Designing an antibody against the ATP synthase epsilon subunit

The starting design is an antibody Fv whose loops sit around a strand and turn near the N-terminus of its target, the epsilon subunit of ATP synthase F1 from the Patescibacteria group. All structures and effects here come from computer prediction, and none has been checked by experiment.

Target sequence: MQINIVKVHGILWSGEADSVTVPAVEGELTVLPHHVPLVTALNHGRLVVKKDSKEIFTHDVDGGVLEVTEKSVTMLL

Starting design: VH: QVQLVQSGAEVRKPGASVKVSCKASGDSFRRYAISWVRQAPGQGLEWMGGILSLFGLINYAQAFQGRVTITANESTSTAYMELSSLRSEDTAIYYCARDQEGEVPFFYWGAGTLVTVSS VL: DIQMTQSPSTLSASIGDRVTITCRASEGISDDLAWYQQKPGKAPKLLIYKASTLQSGAPSRFSGSGSGTDFTLTISSLQPDDFATYYCQQYKSDALTFGGGTKLEIK

Here is the predicted structure of the unmutated complex.
């Protein structure tokens, strides 16, 4: 699945991955391929992108928005 | 090799507007944020705003909100900054600057565009 | 907006000196800090990002340190090419801000 992690002043990370785990406001959320469409706010915590059982990108989050669509997962931090 | 080529010097009267262009060479114009930074004579650097075209993200510094408009034309790889209601204090060199992915800010800079506001 | 306070505003030094420039953020910015060098009539040049990562092509005599609110740029042995103005800049928030600059002059 396509992951986009962005700020208004630049892309932090973008690429293909097997999962992303985020600190959503209602609790920790792991997004897998074919997840239903979703928009939620992000809380303070750790963002983790995994591919082939490896953490390929991590970032400390202090707010933002997660958007899950049929084609991609986008986080505006 | 990336180059940022800016439009030429401008002279304006107070109350007018000015539009400065910044043409980026190379691939992937959409994936890199273009920011505008100004520097008045003998003064420091001041960020005005920026655009990340791939996601339609635009942000402005508080001091310029309502007077600055930043746009891009992806087909020409050109970003624009328009500043309205010009004052003599807006006399400055206006730079465009580009980031790199992975939290590398303002790696590439244009040569600057002098805007002079005088009556 | 996050205010960046840079000191000193002017620094006089001799070739071979160790030079230290400081930058303080009004709130925590983690390590989202860059340092730029600017010479008269030229655009700024990126030296350091992520507080301590030396940009490719920058001389190894430049180093950066700090996290949170207090940051330092160090030149271990000043060279003639290093006389310039230096700016810190935070990129933690959506509104990017620069320090006021430090002019490094020949003593």
């Amino acid at each position: 699945m396509q992951i986009n992690i962005v700020k208004v002043h630049g892309i932090l990370w973008s690429g293909e991955a097997d999962s992303v785990t985020v600190p959503a406001v209602e609790g920790e959320l792991t997004v897998l391929p074919h997840h239903v469409p979703l928009v939620t706010a992000l809380n303070h915590g750790r963002l983790v992108v995994k591919k082939d059982s490896k953490e390929i990108f991590t970032h400390d989050v202090d707010g933002g928005v997660l958007e899950v669509t049929e084609k991609s997962v986008t986080m505006l931090l | 090799q990336v180059q940022l080529v800016q439009s030429g010097a401008e002279v304006r009267k107070p109350g007018a507007s000015v539009k400065v262009s910044c043409k980026a060479s190379g691939d992937s114009f959409r994936r890199y944020a273009i920011s505008w930074v100004r520097q008045a004579p003998g003064q420091g650097l001041e960020w005005m705003g920026g655009i990340l075209s791939l996601f339609g993200l635009i942000n402005y510094a508080q001091a310029f909100q309502g007077r600055v408009t930043i746009t891009a034309n992806e087909s020409t790889s050109t970003a624009y900054m328009e500043l309205s209601s010009l004052r003599s204090e807006d006399t400055a060199i206006y730079y465009c600057a580009r980031d790199q992915e992975g939290e590398v800010p303002f790696f590439y800079w244009g040569a600057g565009t002098l805007v002079t506001v005088s009556s | 907006d996050i205010q960046m306070t840079q000191s000193p505003s002017t620094l006089s030094a001799s070739i071979g000196d160790r030079v230290t420039i400081t930058c303080r953020a009004s709130e925590g910015i983690s390590d989202d800090l860059a340092w730029y060098q600017q010479k008269p009539g030229k655009a700024p040049k990126l030296l350091i990002y992520k507080a301590s990562t030396l940009q490719s092509g920058a001389p190894s005599r430049f180093s950066g340190s700090g996290s949170g609110t207090d940051f330092t740029l160090t030149i271990s042995s000043l060279q003639p090419d290093d006389f310039a103005t230096y700016y810190c800049q935070q990129y933690k928030s959506d509104a990017l801000t620069f320090g006021g600059g430090t002019k490094l002059e020949i003593k």

Residues are numbered sequentially along each chain. Heavy-chain Leu52, Phe55 and Leu57 cover a largely nonpolar patch that includes target Val6, Val8, Ile11 and Leu76. Target His9 lies against heavy-chain Ala33 and light-chain Leu96, while target Lys7 forms a salt bridge with light-chain Asp32.

What happens when heavy-chain Val104, which has no steady contact with the target, is lengthened by V104L? Predicted affinity increases greatly, and this variant becomes the running best. Leucine packs on target Gly10 and Leu12, probably reaching surface that valine could not. The gain comes even though light-chain Asp32 loses its salt bridge and light-chain Tyr91 its backbone hydrogen bond to target His9.

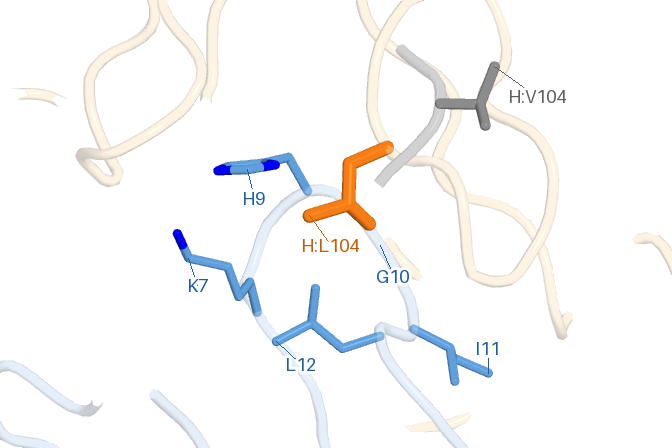
Heavy-chain V104L beside target Lys7 and His9 to Leu12, with the old side chain gray, the new one orange and target residues blue. In every panel, a dashed line is a polar contact in that particular model; the text counts only contacts that most of the models share.

How do heavy-chain R31Y and G102A fare with light-chain L96A? Arg31 packs on target Ile11, Gly102 shares a backbone hydrogen bond with that residue, and Leu96 packs on target His9. Computed binding goes down sharply. The prediction finds no reliable placement for the antibody, so the damage cannot be traced to a particular contact.

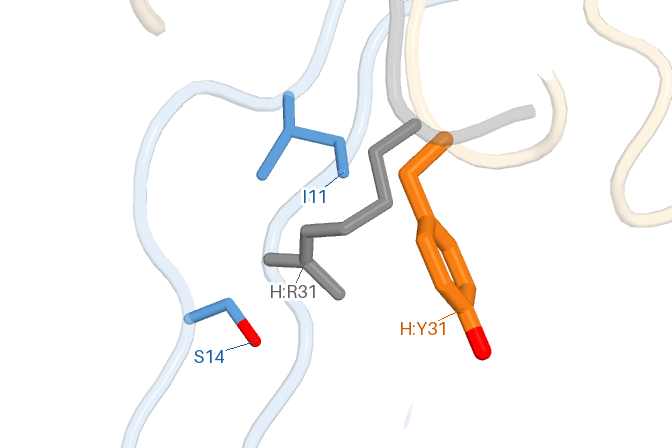
Heavy-chain R31Y, laid onto the earlier design's pose, with target Ile11 and Ser14.

Does the interface suit the larger side chains of heavy-chain F55Y, L57W and L104R? Phe55 covers target Asn4, Val6, Ile11 and Thr74, Leu57 meets target Val8 and Leu76, and Leu104 rests on target Gly10 and Leu12. The variant comes out far behind in the prediction. Trp57 spreads over more of the target, but Tyr55 packs only on target Val6 and Leu76, and Arg104 finds no lasting partner. Disturbed nonpolar packing is a plausible cause.

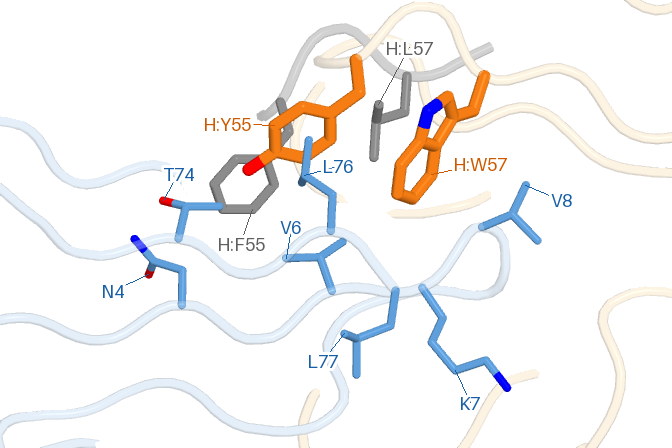
Heavy-chain L57W and F55Y among target residues including Asn4, Val6, Val8, Thr74 and Leu76.

What about heavy-chain D99N with light-chain S93A? Asp99 only grazes target His9, Gly10 and Ile11, while Ser93 has a backbone hydrogen bond to target His9. The pair is computed to be favorable and is carried forward. Both new residues make only faint contact, which leaves the gain unexplained. Removing a charge beside the interface may matter, but neither change is tested alone.

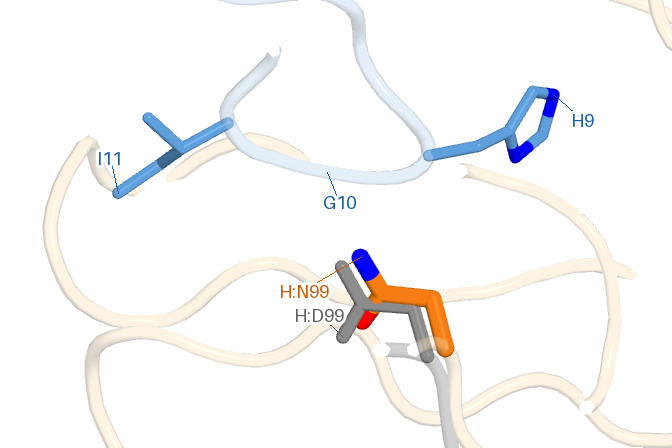
Heavy-chain D99N near target His9, Gly10 and Ile11.

Where do heavy-chain F55Y and N99H lead when combined with light-chain Y91I? Phe55 sits on its patch around target Val6 and Ile11, Asn99 skims target His9 to Ile11, and Tyr91 brushes target Lys7. Predicted affinity decreases steeply. Tyr55 gains a hydrogen bond to target Asn4, and Ile91 a backbone one to target His9, yet Tyr55 leaves target Thr74. Heavy-chain Trp47 and light-chain Asp94 also let go of His9, and heavy-chain Leu57 of target Leu76. The new bonds apparently cannot repay these losses.

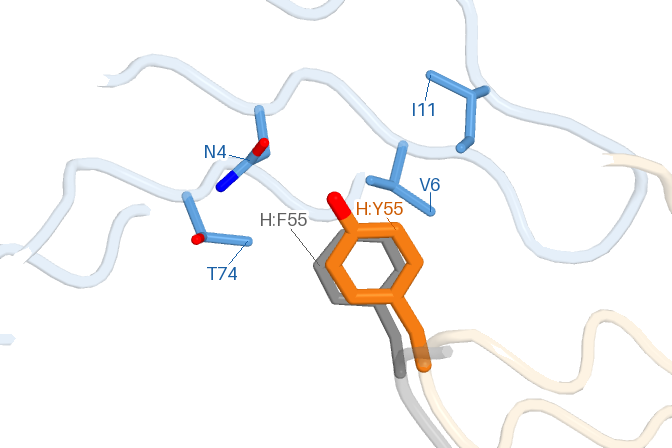
Heavy-chain F55Y with target Asn4, Val6, Ile11 and Thr74.

Heavy-chain Ser35 has no steady contact with the target, so what does S35R do? Computed binding goes up, and the change joins the running best. Arginine packs on target His9 and hydrogen-bonds to it, and heavy-chain Leu104 now touches His9 too. The long side chain seems to bridge a gap that serine leaves open.

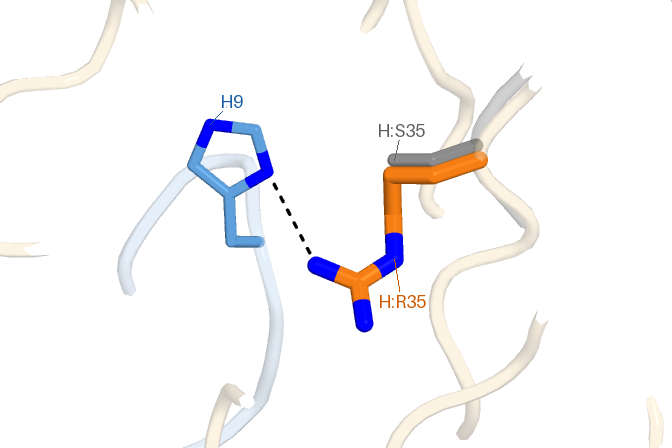
Heavy-chain S35R with target His9.

Heavy-chain Ala33 packs on that same histidine. What follows from enlarging it with A33V? The change is expected to hurt badly. Valine still touches target His9, but the hydrogen bond from heavy-chain Arg35 moves from the histidine's side chain to its backbone. The added bulk may push the ring out of position.

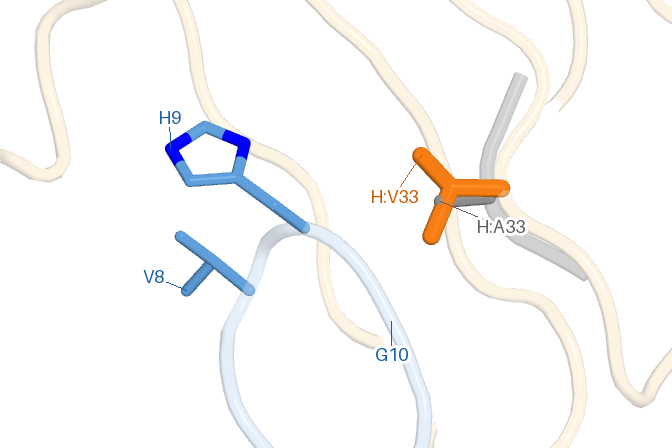
Heavy-chain A33V beside target Val8, His9 and Gly10.

Light-chain Ala93 makes only slight contact with target His9, so how does trimming it with A93G play out? The prediction puts this variant far behind. Glycine still grazes His9, but heavy-chain Arg35 again switches to the histidine's backbone, and heavy-chain Gly102 loses its bond to target Ile11. A more flexible loop might unsettle the surrounding fit.

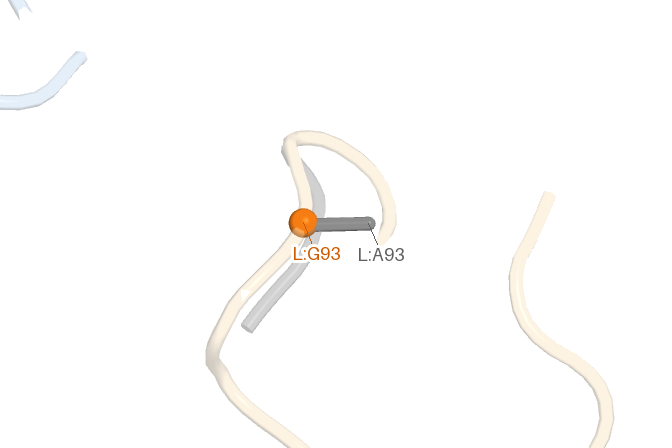
Light-chain A93G, with no target residue close enough to be drawn.

What does heavy-chain R31Y do alone, replacing the arginine that rests on target Ile11? It is computed to be strongly unfavorable. Tyrosine scarcely reaches Ile11, suggesting that a rigid ring cannot follow the path of arginine's flexible chain.

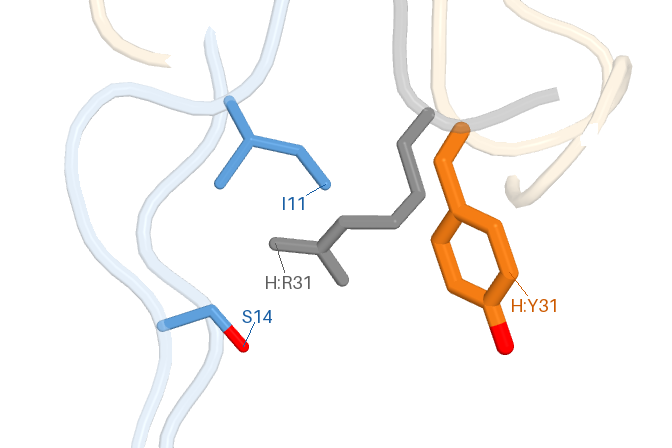
Heavy-chain R31Y with target Ile11 and Ser14.

And if light-chain Ala93, at the fringe of target His9, grows through A93V? Computed binding goes down by a wide margin. Valine makes no steady contact, neighboring light-chain Asp94 loses its hold on target Val8 and His9, and heavy-chain Arg35 shifts to the His9 backbone once more. Since glycine also fares poorly, alanine probably matters by shaping the loop.

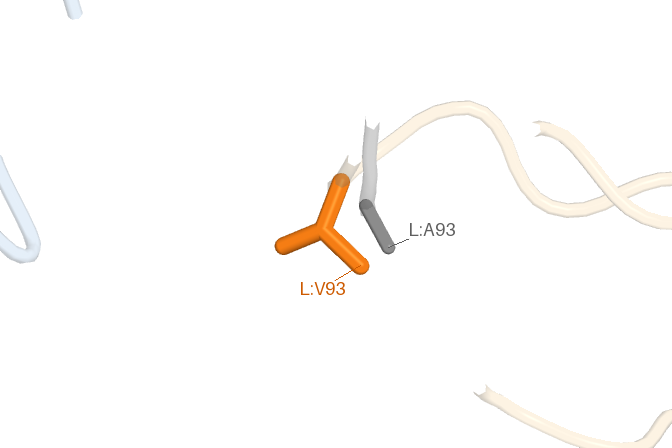
Light-chain A93V, with no target residue near enough to show.

Heavy-chain Tyr32, Glu101 and Phe106 all lack steady target contacts in the running best. What comes of Y32H, E101Y and F106L together? Predicted affinity increases, and all three are kept. Tyr101 packs on target Ile11 and Trp13 and hydrogen-bonds to the backbone of target Ser14, using both its ring and its polar character. His32 and Leu106 stay clear of the target, so Tyr101 is the likeliest contributor, though it is not isolated.

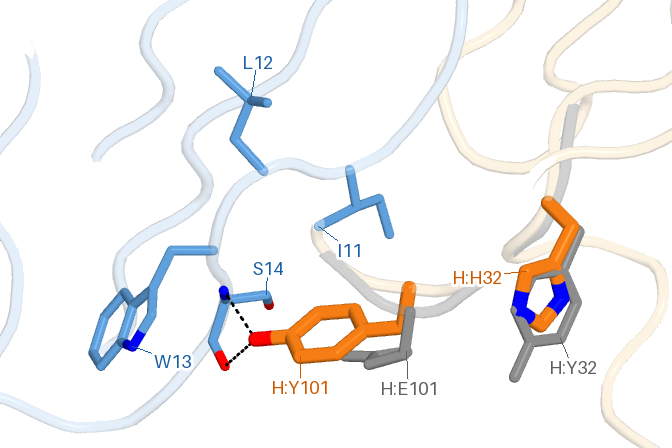
Heavy-chain E101Y and Y32H with target Ile11, Leu12, Trp13 and Ser14.

How does the less polar heavy-chain N59M compare with the asparagine that packs on target Val8? Computed binding is essentially unchanged, and the running best keeps Asn59. Methionine makes the same contact, and a salt bridge appears between light-chain Asp94 and target Lys7 without evident benefit. Either side chain seems able to cover this spot.

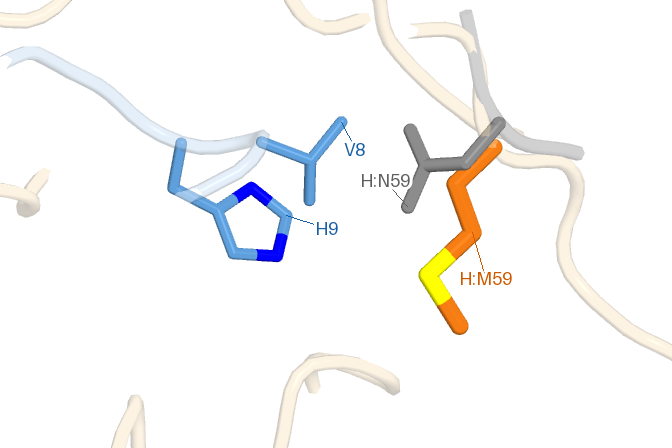
Heavy-chain N59M near target Val8 and His9.

What is the effect of heavy-chain L52V with light-chain D94N? Leu52 packs on target Gly10, and Asp94 packs on target Val8 and has a backbone hydrogen bond to target His9. The pair is expected to hurt considerably. Asn94 preserves both contacts, whereas Val52 only skims the target. Valine may be too short, although the lost charge could also count.

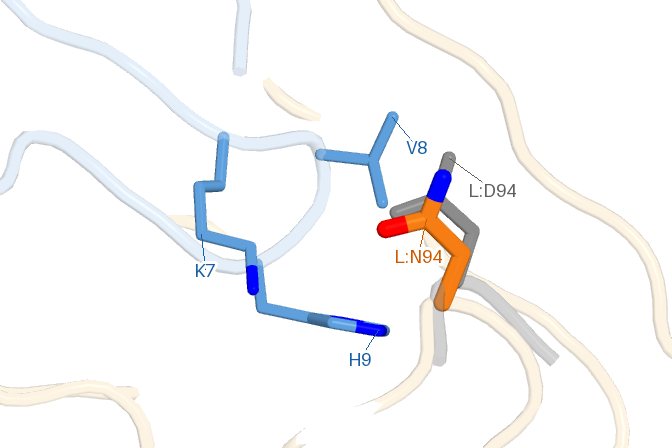
Light-chain D94N with target Lys7, Val8 and His9.

What if heavy-chain R35S and Y101E restore two starting residues, alongside heavy-chain F55Y? Arg35 holds target His9, Tyr101 spans target Ile11, Trp13 and Ser14, and Phe55 covers target Asn4, Val6, Ile11 and Thr74. This variant comes out far behind in the prediction. Ser35 and heavy-chain Leu104 both miss His9, Glu101 retains only Ile11, and Tyr55 only Val6 and Ile11. The losses probably add up.

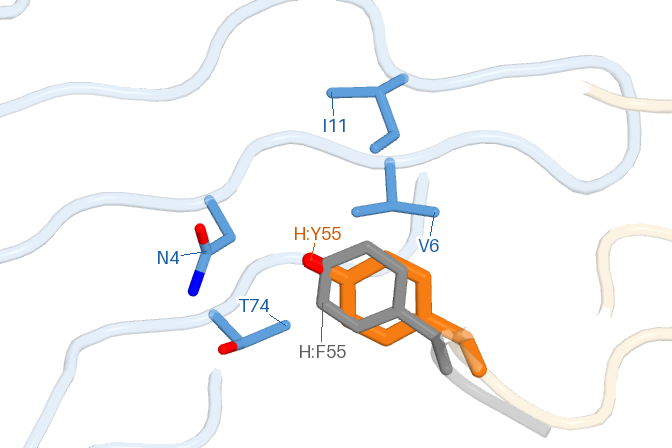
Heavy-chain F55Y beside target Asn4, Val6, Ile11 and Thr74.

Light-chain Tyr91 just brushes target Lys7, so what does Y91R bring? Predicted affinity decreases sharply, and no dependable pose emerges. With no contacts to read, one can only guess that a positive charge near the lysine, or the loss of a ring supporting the loops, is responsible.

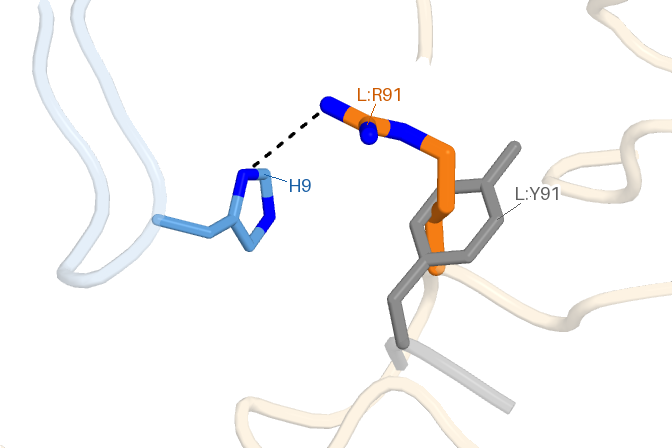
Light-chain Y91R with target His9.

The best design overall carries heavy-chain Y32H, S35R, D99N, E101Y, V104L and F106L with light-chain S93A. Its modelled interface is confident, and its predicted affinity is far above that of the start.

Final design: VH: QVQLVQSGAEVRKPGASVKVSCKASGDSFRRHAIRWVRQAPGQGLEWMGGILSLFGLINYAQAFQGRVTITANESTSTAYMELSSLRSEDTAIYYCARNQYGELPLFYWGAGTLVTVSS VL: DIQMTQSPSTLSASIGDRVTITCRASEGISDDLAWYQQKPGKAPKLLIYKASTLQSGAPSRFSGSGSGTDFTLTISSLQPDDFATYYCQQYKADALTFGGGTKLEIK

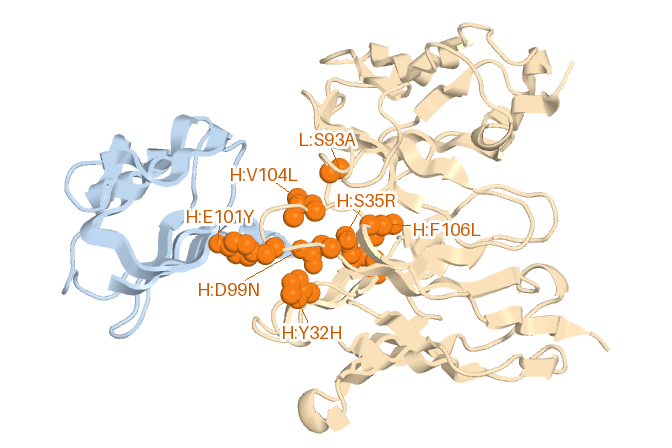
The final complex, with the target pale blue, the antibody pale orange and side chains that differ from the start as orange spheres.

The predictions favor a close enclosure of target His9, with a long hydrogen-bond donor at heavy-chain 35 and a small residue at heavy-chain 33, joined by heavy-chain Trp47 and light-chain Asp94 and Leu96. They favor nonpolar cover from heavy-chain Leu52, Phe55, Leu57 and Leu104 over target Val6, Val8, Gly10, Ile11, Leu12 and Leu76. Along target Ile11 to Ser14, the preferred heavy chain offers flexible Arg31, aromatic Tyr101 and a backbone bond from Gly102. In the final model, light-chain Lys92 adds a salt bridge to target Asp62.

The predictions argue against valine at heavy-chain 33, tyrosine at heavy-chain 31, arginine at light-chain 91, and glycine or valine in place of light-chain Ala93. Tyrosine at heavy-chain 55 also deserves caution, since every variant containing it falls behind, though always in company with other changes.